A binder for this site on ferrous iron transport protein A from Flavobacteriales faces a mixed surface. Aromatic and aliphatic side chains, which are favorable to bury, lie beside loop glutamates, which are costly to take out of water without a polar partner.

Target sequence: MNHTFEPKMDLQKTIAHLKIDESARISGYTSEEIPVKLYELGLLPGSEIILKKRLPFGGPICIQMTENDNLIALRKSEASSILIESI

Starting nanobody (VHH): QVQLVESGGGLVQAGGSLRLSCAASGSISSIKRMGWYRQAPGKERELVAAILLGVIRLYADSVKGRFTISRDNAKNTVYLQMNSLKPEDTAVYYCNFAKNPWGLGLHDSDNYWGKGTPVTVSS

Structure prediction before any mutation:
């Protein structure tokens, strides 16, 4: 059971790569240091999300947590730091 | 059972540094999150920094770049190095160890808490 928090550099699939309405499960992060904000929002390994909106011109990426339907706006840099895997 | 003893708090002038320590006794083999919370007068307790699963470090935006969390693998001790302290860092700092790395630590019976160590930063 070692699929949490290991860097997955060779795959590099992140929240920023999702298509609208595509679901994914968070598998880890690109860094060993993350903001408390992401932790407190529930953006953790094992959490399932759906991409809902992608604002133009590098704007925020909006995801929905499937557990509680909360919408979360992520900066592109934040979305690029969160690794995902297919459900 | 795990008992946590904090030390290193006190009074310091703005711009100064303190190092908090949290020594654990008892078995910590099931502990997956080690961290620090703080509570200022009149405010809710907030997560300041944590180590998850021994490798992922969390920092609140208000302390990033100034505070560093670390552990000594041999001593069952977690440290919070606090540099460039500001008056708004004044709070009681609580050590928290948790079995569940994904919980927030506030209402889970699998959490262990220290009694808190006060930190006062004077301007």
């Amino acid at each position: 059971m070692n699929h949490t928090f290991e860097p997955k550099m060779d795959l590099q699939k992140t929240i920023a790569h999702l298509k609208i309405d595509e679901s994914a499960r968070i598998s880890g992060y690109t860094s060993e240091e993350i903001p408390v904000k992401l932790y407190e929002l529930g953006l953790l390994p094992g959490s399932e999300i759906i991409l809902k909106k992608r604002l133009p011109f590098g704007g925020p990426i909006c995801i929905q947590m499937t557990e509680n339907d909360n919408l979360i706006a992520l900066r592109k840099s934040e979305a690029s730091s969160i690794l995902i895997e297919s459900i | 059972q795990v008992q946590l003893v904090e030390s290193g708090g006190g009074l310091v002038q703005a711009g100064g540094s303190l190092r908090l320590s949290c020594a654990a006794s008892g078995s910590i083999s099931s502990i997956k999150r080690m961290g620090w919370y703080r509570q200022a007068p009149g405010k809710e307790r907030e997560l300041v920094a944590a180590i998850l699963l021994g490798v992922i470090r969390l920092y609140a935006d208000s302390v990033k770049g100034r505070f560093t969390i670390s552990r000594d693998n041999a001593k069952n001790t977690v440290y919070l190095q606090m540099n460039s302290l500001k008056p708004e860092d004044t709070a009681v700092y609580y050590c928290n160890f948790a079995k569940n790395p994904w919980g927030l630590g506030l209402h889970d019976s699998d959490n262990y808490w220290g009694k808190g160590t006060p930190v006062t930063v004077s301007s």

All structures and outcomes here come from computational prediction, and none has been measured. Numbering is sequential along each chain and follows no antibody scheme. Replacements are always in the binder, and each variant is made from and compared with the best design so far, called the reference.

## Variant 1: L52Y+V55P

In CDR2, Leu52 rests against target Tyr39 and Val55 grazes target Glu32. The variant ranks lower. It has no reliable pose, so contacts cannot show which replacement is responsible.

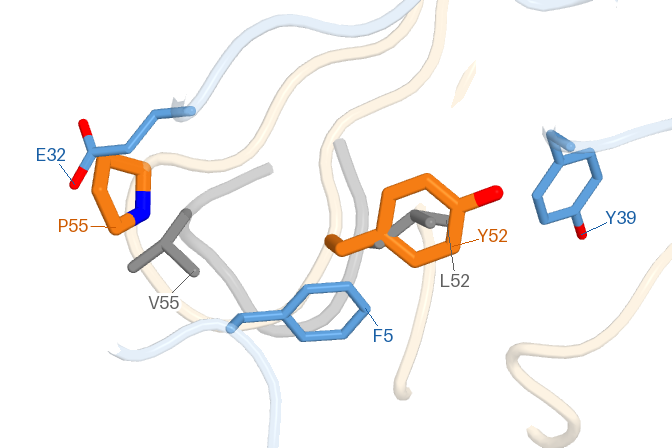
L52Y+V55P laid onto the reference pose, with old side chains gray, new ones orange, and target Phe5, Glu32 and Tyr39 blue. These views use one predicted model apiece and draw its polar contacts as dashes; the text follows the consensus of the predictions, so the two can differ.

## Variant 2: I56L+Y59S

Also in CDR2, Ile56 contacts target Tyr29 and Ile34, while Tyr59 lies against target Glu33 and makes backbone hydrogen bonds with target Ile34 and Val36. Predicted binding is about the same, and the reference stays. The pose is too uncertain to interpret.

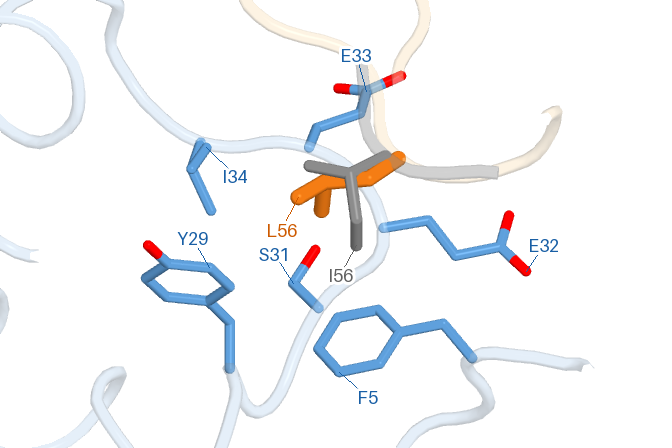
I56L near target Tyr29, Glu32 and Ile34.

## Variant 3: L53F+I56W

Leu53 in CDR2 has no steady target contact, and Ile56 touches target Tyr29 and Ile34. Predicted binding is far stronger, and this variant becomes the reference.

Phe53 meets target Pro45, and Trp56 spans target Gly28, Tyr29, Glu32, Ile34 and Pro45. Binder Arg33 gains packing against target Tyr39, although binder Tyr59 loses both backbone hydrogen bonds and framework Leu47 leaves target Val36. The larger rings probably bury enough surface to outweigh these losses, but the variant does not separate their contributions.

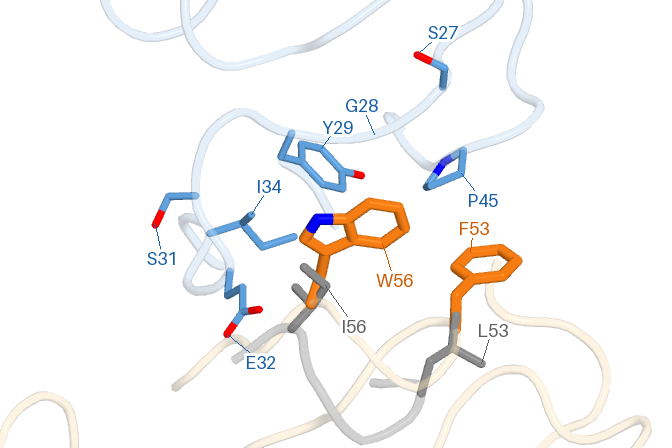
L53F+I56W with target Gly28, Tyr29, Glu32, Ile34 and Pro45.

## Variant 4: L58F

Leu58 in CDR2 sits among target Ile34, Val36 and Tyr39. The replacement is expected to reduce affinity greatly. Phe58 loses target Ile34, and binder Arg33 and Gly103 lose their hydrogen bonds to target Tyr39, though binder Leu52 gains contact with target Leu44. The rigid ring may be too bulky here, shifting its neighbors.

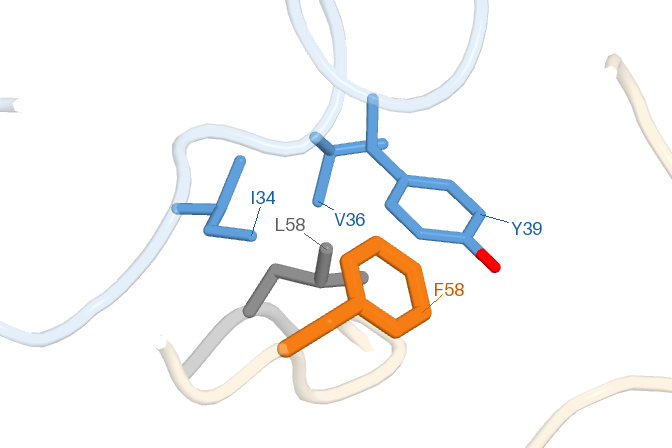
L58F beside target Ile34, Val36 and Tyr39.

## Variant 5: R33Y+W56L

Arg33 in CDR1 hydrogen-bonds to target Tyr39 and lies against it, while Trp56 covers the patch around target Tyr29 and Pro45. The variant ranks far lower. No dependable pose emerges, and losing either the flexible donor or the broad ring could be the cause.

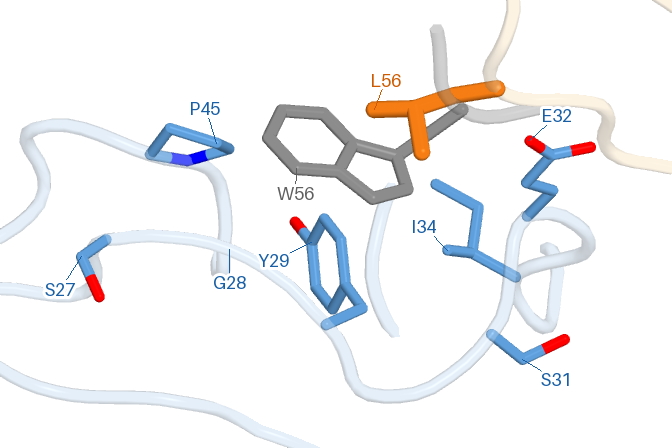
W56L with target Tyr29, Ile34 and Pro45.

## Variant 6: V55N

Val55 makes only glancing contact with target Glu32. Predicted binding is weaker. Asn55 is just as peripheral, but binder Arg33 and Leu47 lose packing against target Tyr39, and binder Leu58 loses target Ile34. The effect seems indirect, perhaps through the shape of CDR2.

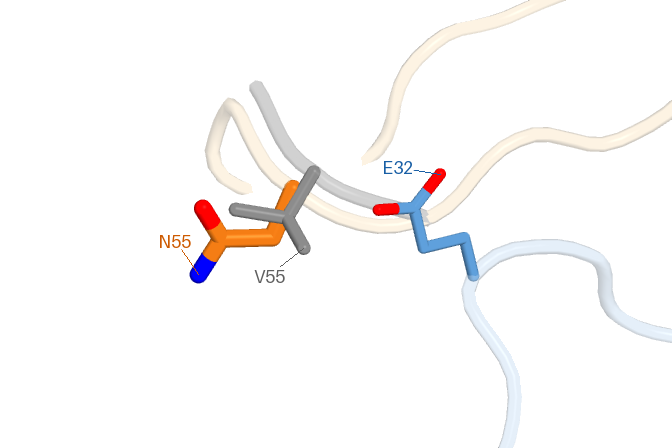
V55N beside target Glu32.

## Variant 7: W56V+G103I

Trp56 reaches from target Tyr29 to Pro45, and the backbone of Gly103 in CDR3 hydrogen-bonds to target Tyr39. The pair is predicted to destabilize the complex severely. The pose is unresolved. Valine is probably too small to stand in for an indole, though Ile103 may also contribute.

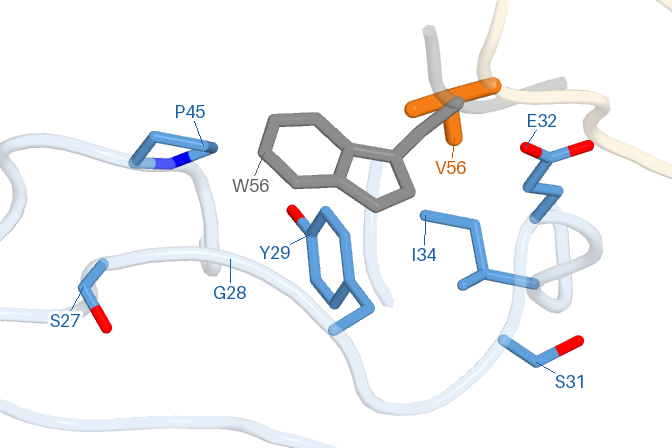
W56V with target Tyr29, Ile34 and Pro45.

## Variant 8: W56R

This time only Trp56 changes, where it lies against target Tyr29, Glu32, Ile34 and their neighbors. Predicted binding is far weaker. There is no trustworthy pose, but the result suggests that a positive charge near target Glu32 cannot substitute for a broad aromatic face.

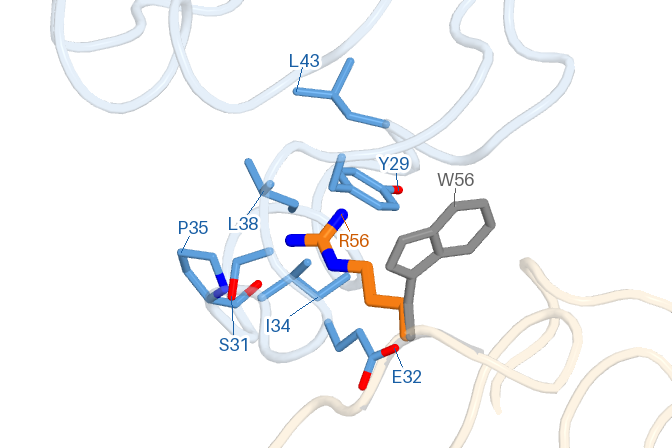
W56R laid onto the reference pose, near target Tyr29, Glu32 and Ile34.

## Variant 9: R57Y

Arg57 in CDR2 pairs its backbone with those of target Glu32 and Ile34, and forms a salt bridge with that glutamate. The variant ranks lower. Tyr57 keeps the backbone bonds and rests against target Glu32, but the salt bridge is gone, as is one between binder Lys64 and target Glu33. This acidic loop probably prefers a positive partner.

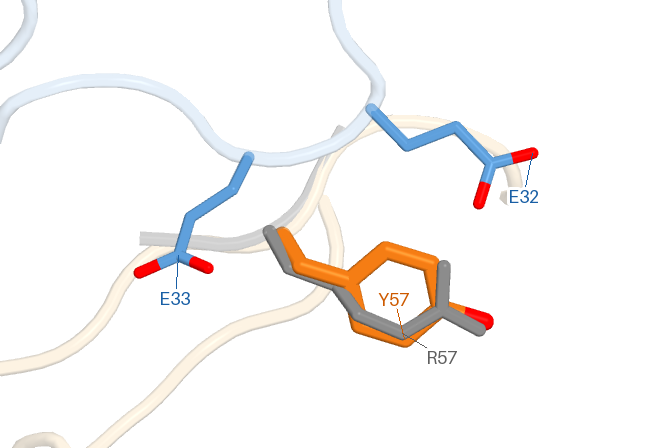
R57Y beside target Glu32 and Glu33.

## Variant 10: L52K

Leu52 offers a nonpolar surface to target Tyr39. The replacement is expected to reduce affinity sharply. No pose can be assigned with confidence, but the cost of burying a charge is a plausible reason.

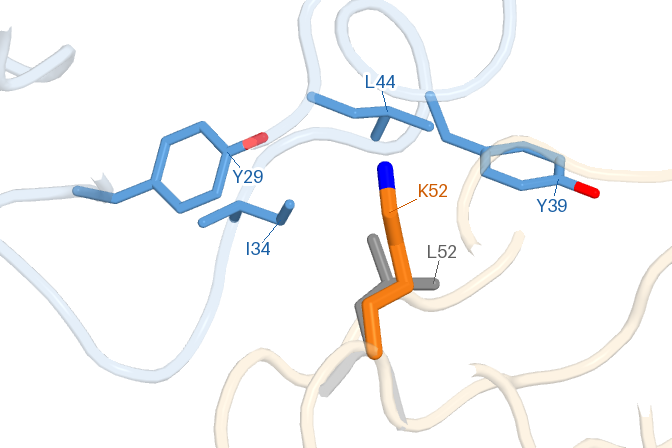
L52K laid onto the reference pose, among target Tyr29, Ile34, Tyr39 and Leu44.

## Variant 11: G103R

Gly103 contacts target Tyr39 through a backbone hydrogen bond. Predicted binding is essentially unchanged, and the replacement is not kept. Arg103 leans on that tyrosine instead, so packing may offset the lost bond.

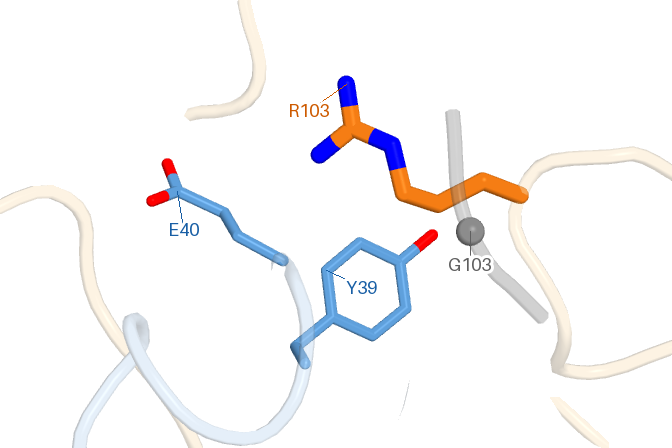
G103R near target Tyr39 and Glu40.

## Variant 12: R33K

Arg33 gives target Tyr39 both a hydrogen bond and packing. The replacement is expected to enhance affinity and is carried forward. Lys33 keeps both interactions, while binder Gly103 loses its backbone bond to the same tyrosine. The smaller amine may fit more easily, but the contacts do not explain the gain.

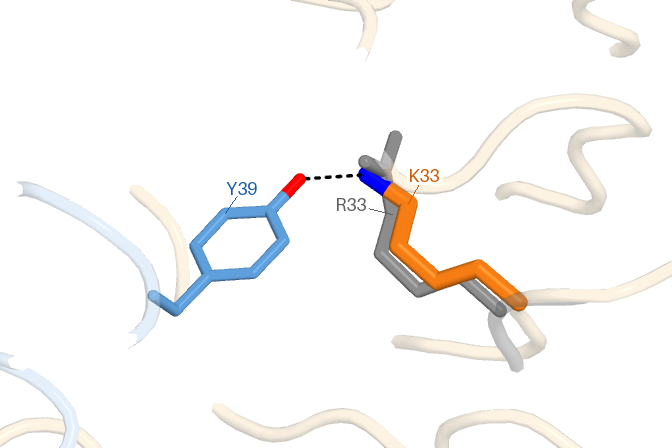
R33K beside target Tyr39.

## Variant 13: W56Q+R57Y

Trp56 covers the patch around target Tyr29, and Arg57 holds the target's acidic loop through backbone bonds and a salt bridge. The variant ranks far lower. Its pose is uncertain. R57Y alone costs less in an earlier reference, which points to loss of the indole as the added penalty.

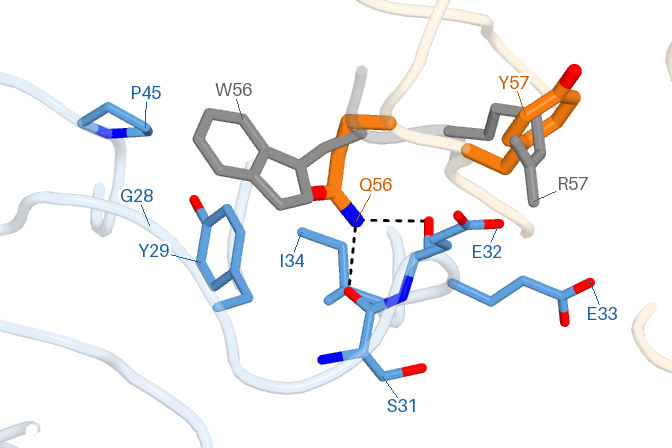
W56Q+R57Y with target Tyr29, Glu32, Glu33, Ile34 and Pro45.

## Variant 14: W102H+G103N+L104I

In CDR3, Trp102 contacts target Leu44, Gly103 now only brushes target Tyr39, and Leu104 has no steady partner. Together the replacements are predicted to stabilize the complex, and all three enter the reference. His102 still meets target Leu44, while Asn103 and Ile104 skim target Tyr39. These small differences do not account for the gain, and no single replacement can be credited.

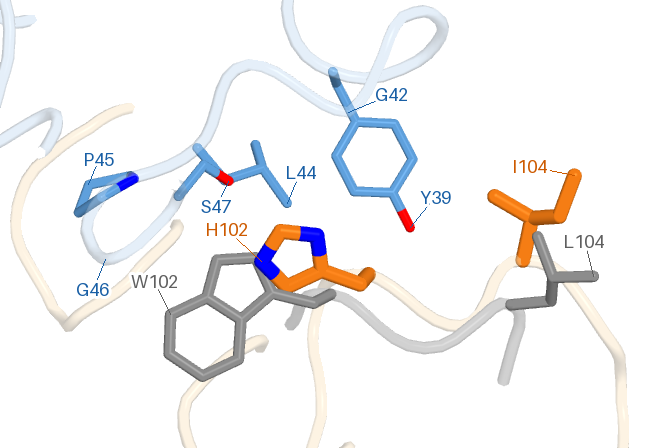
W102H+L104I near target Tyr39, Leu44 and Pro45.

## Variant 15: L58A+K99L

Leu58 contacts target Ile34, Val36 and Tyr39, whereas Lys99 in CDR3 makes no lasting contact. Predicted binding is weaker. Ala58 reaches only target Ile34, Leu99 remains unengaged, and binder Tyr37 gains a hydrogen bond to target Tyr39. Lost packing at position 58 is the likelier cause.

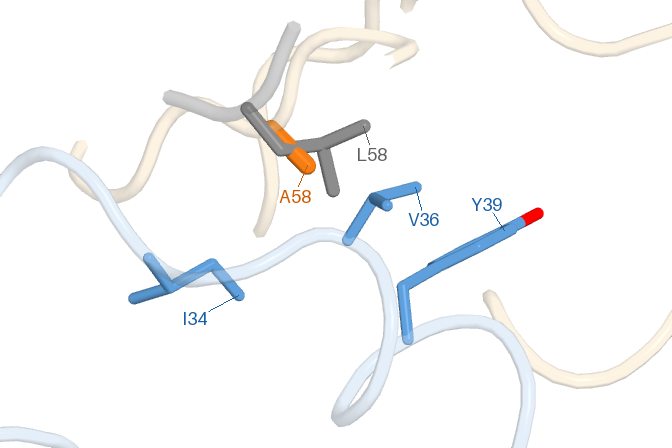
L58A with target Ile34, Val36 and Tyr39.

## Variant 16: L58A

Here Leu58, between target Ile34, Val36 and Tyr39, is replaced alone. The variant ranks lower. Ala58 again retains only target Ile34, so this replacement suffices for a loss, probably by leaving a hydrophobic space unfilled.

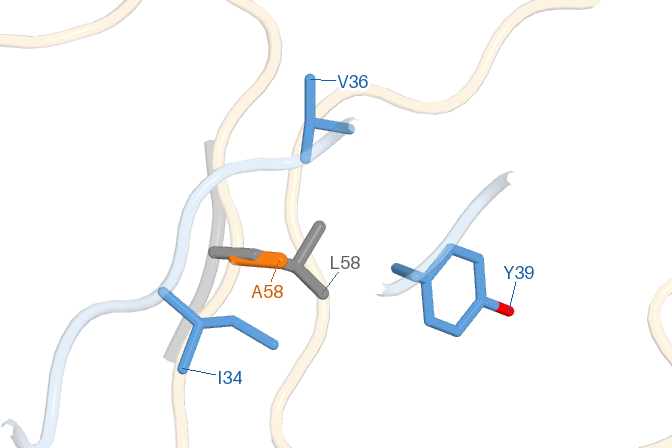
L58A beside target Ile34, Val36 and Tyr39.

## Variant 17: K33I

Lys33 lies along target Tyr39 and hydrogen-bonds to it. The replacement is predicted to destabilize the complex. Ile33 hardly reaches the tyrosine, and a new hydrogen bond to it from binder Tyr37 apparently fails to compensate. Length and a polar tip both seem useful here.

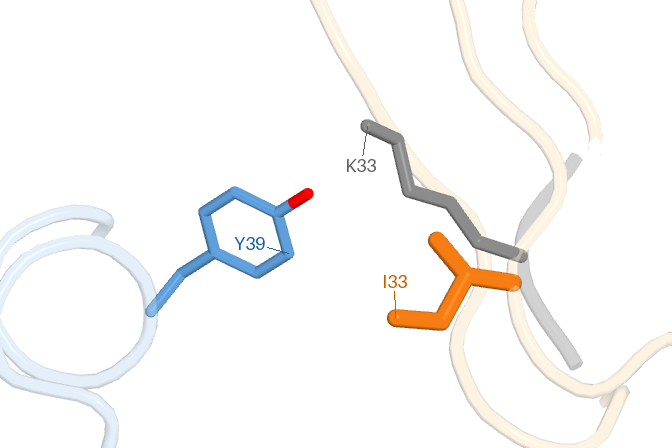
K33I beside target Tyr39.

## Variant 18: S30G+H107D

Neither Ser30 in CDR1 nor His107 in CDR3 touches the target consistently. The variant ranks about level with the reference and is not kept. The new residues also lack steady contacts, which likely explains the result, although binder Trp56 loses contact with target Ile34.

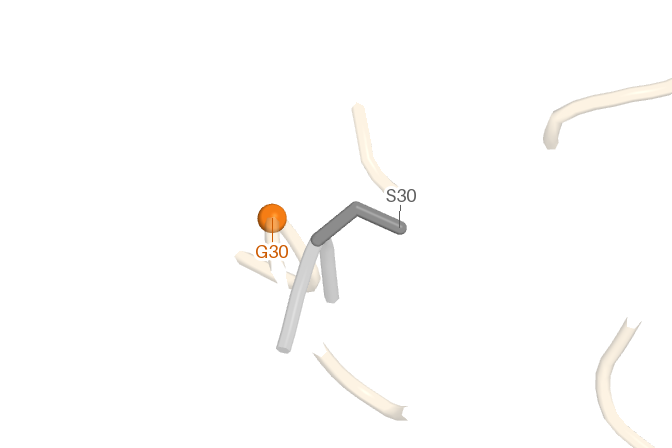
S30G, with no target residue close enough to be drawn.

## The resulting design

Variant 14 is the best overall, carrying R33K+L53F+I56W+W102H+G103N+L104I. It ranks far higher than the starting nanobody, and its interface is predicted with confidence.

Final sequence: QVQLVESGGGLVQAGGSLRLSCAASGSISSIKKMGWYRQAPGKERELVAAILFGVWRLYADSVKGRFTISRDNAKNTVYLQMNSLKPEDTAVYYCNFAKNPHNIGLHDSDNYWGKGTPVTVSS

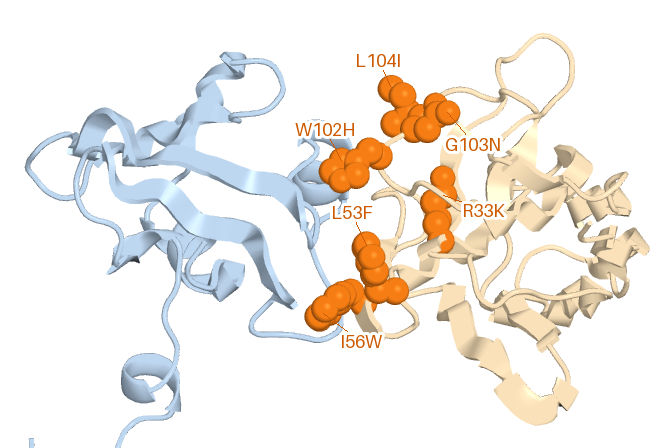
The final complex, with the target pale blue, the binder pale orange and side chains that differ from the start as orange spheres.

## What the target wants

The predictions favor an interface carried mainly by CDR2. Binder Trp56 and Phe53 together give the largest gain, placing aromatic rings over the patch around target Tyr29 and Pro45. Every variant that removes Trp56 ranks far lower, though only W56R tests this alone. Next to it, binder Arg57 supplies backbone pairing and a positive charge for the target's acidic loop.

Target Tyr39 is the other focus, surrounded by binder Leu47, Leu52 and Leu58 and hydrogen-bonded by binder Lys33 and the Pro101 backbone. At binder position 33 the predictions favor a long donor, with lysine ahead of arginine and isoleucine. At 58 they favor a medium aliphatic side chain, since alanine appears too small and phenylalanine too bulky. CDR3 is more tolerant, with either tryptophan or histidine at 102 contacting target Leu44.

The predictions argue against giving up the indole at binder position 56 or resizing Leu58, and against lysine at 52, asparagine at 55, tyrosine at 57 or a short nonpolar side chain at 33.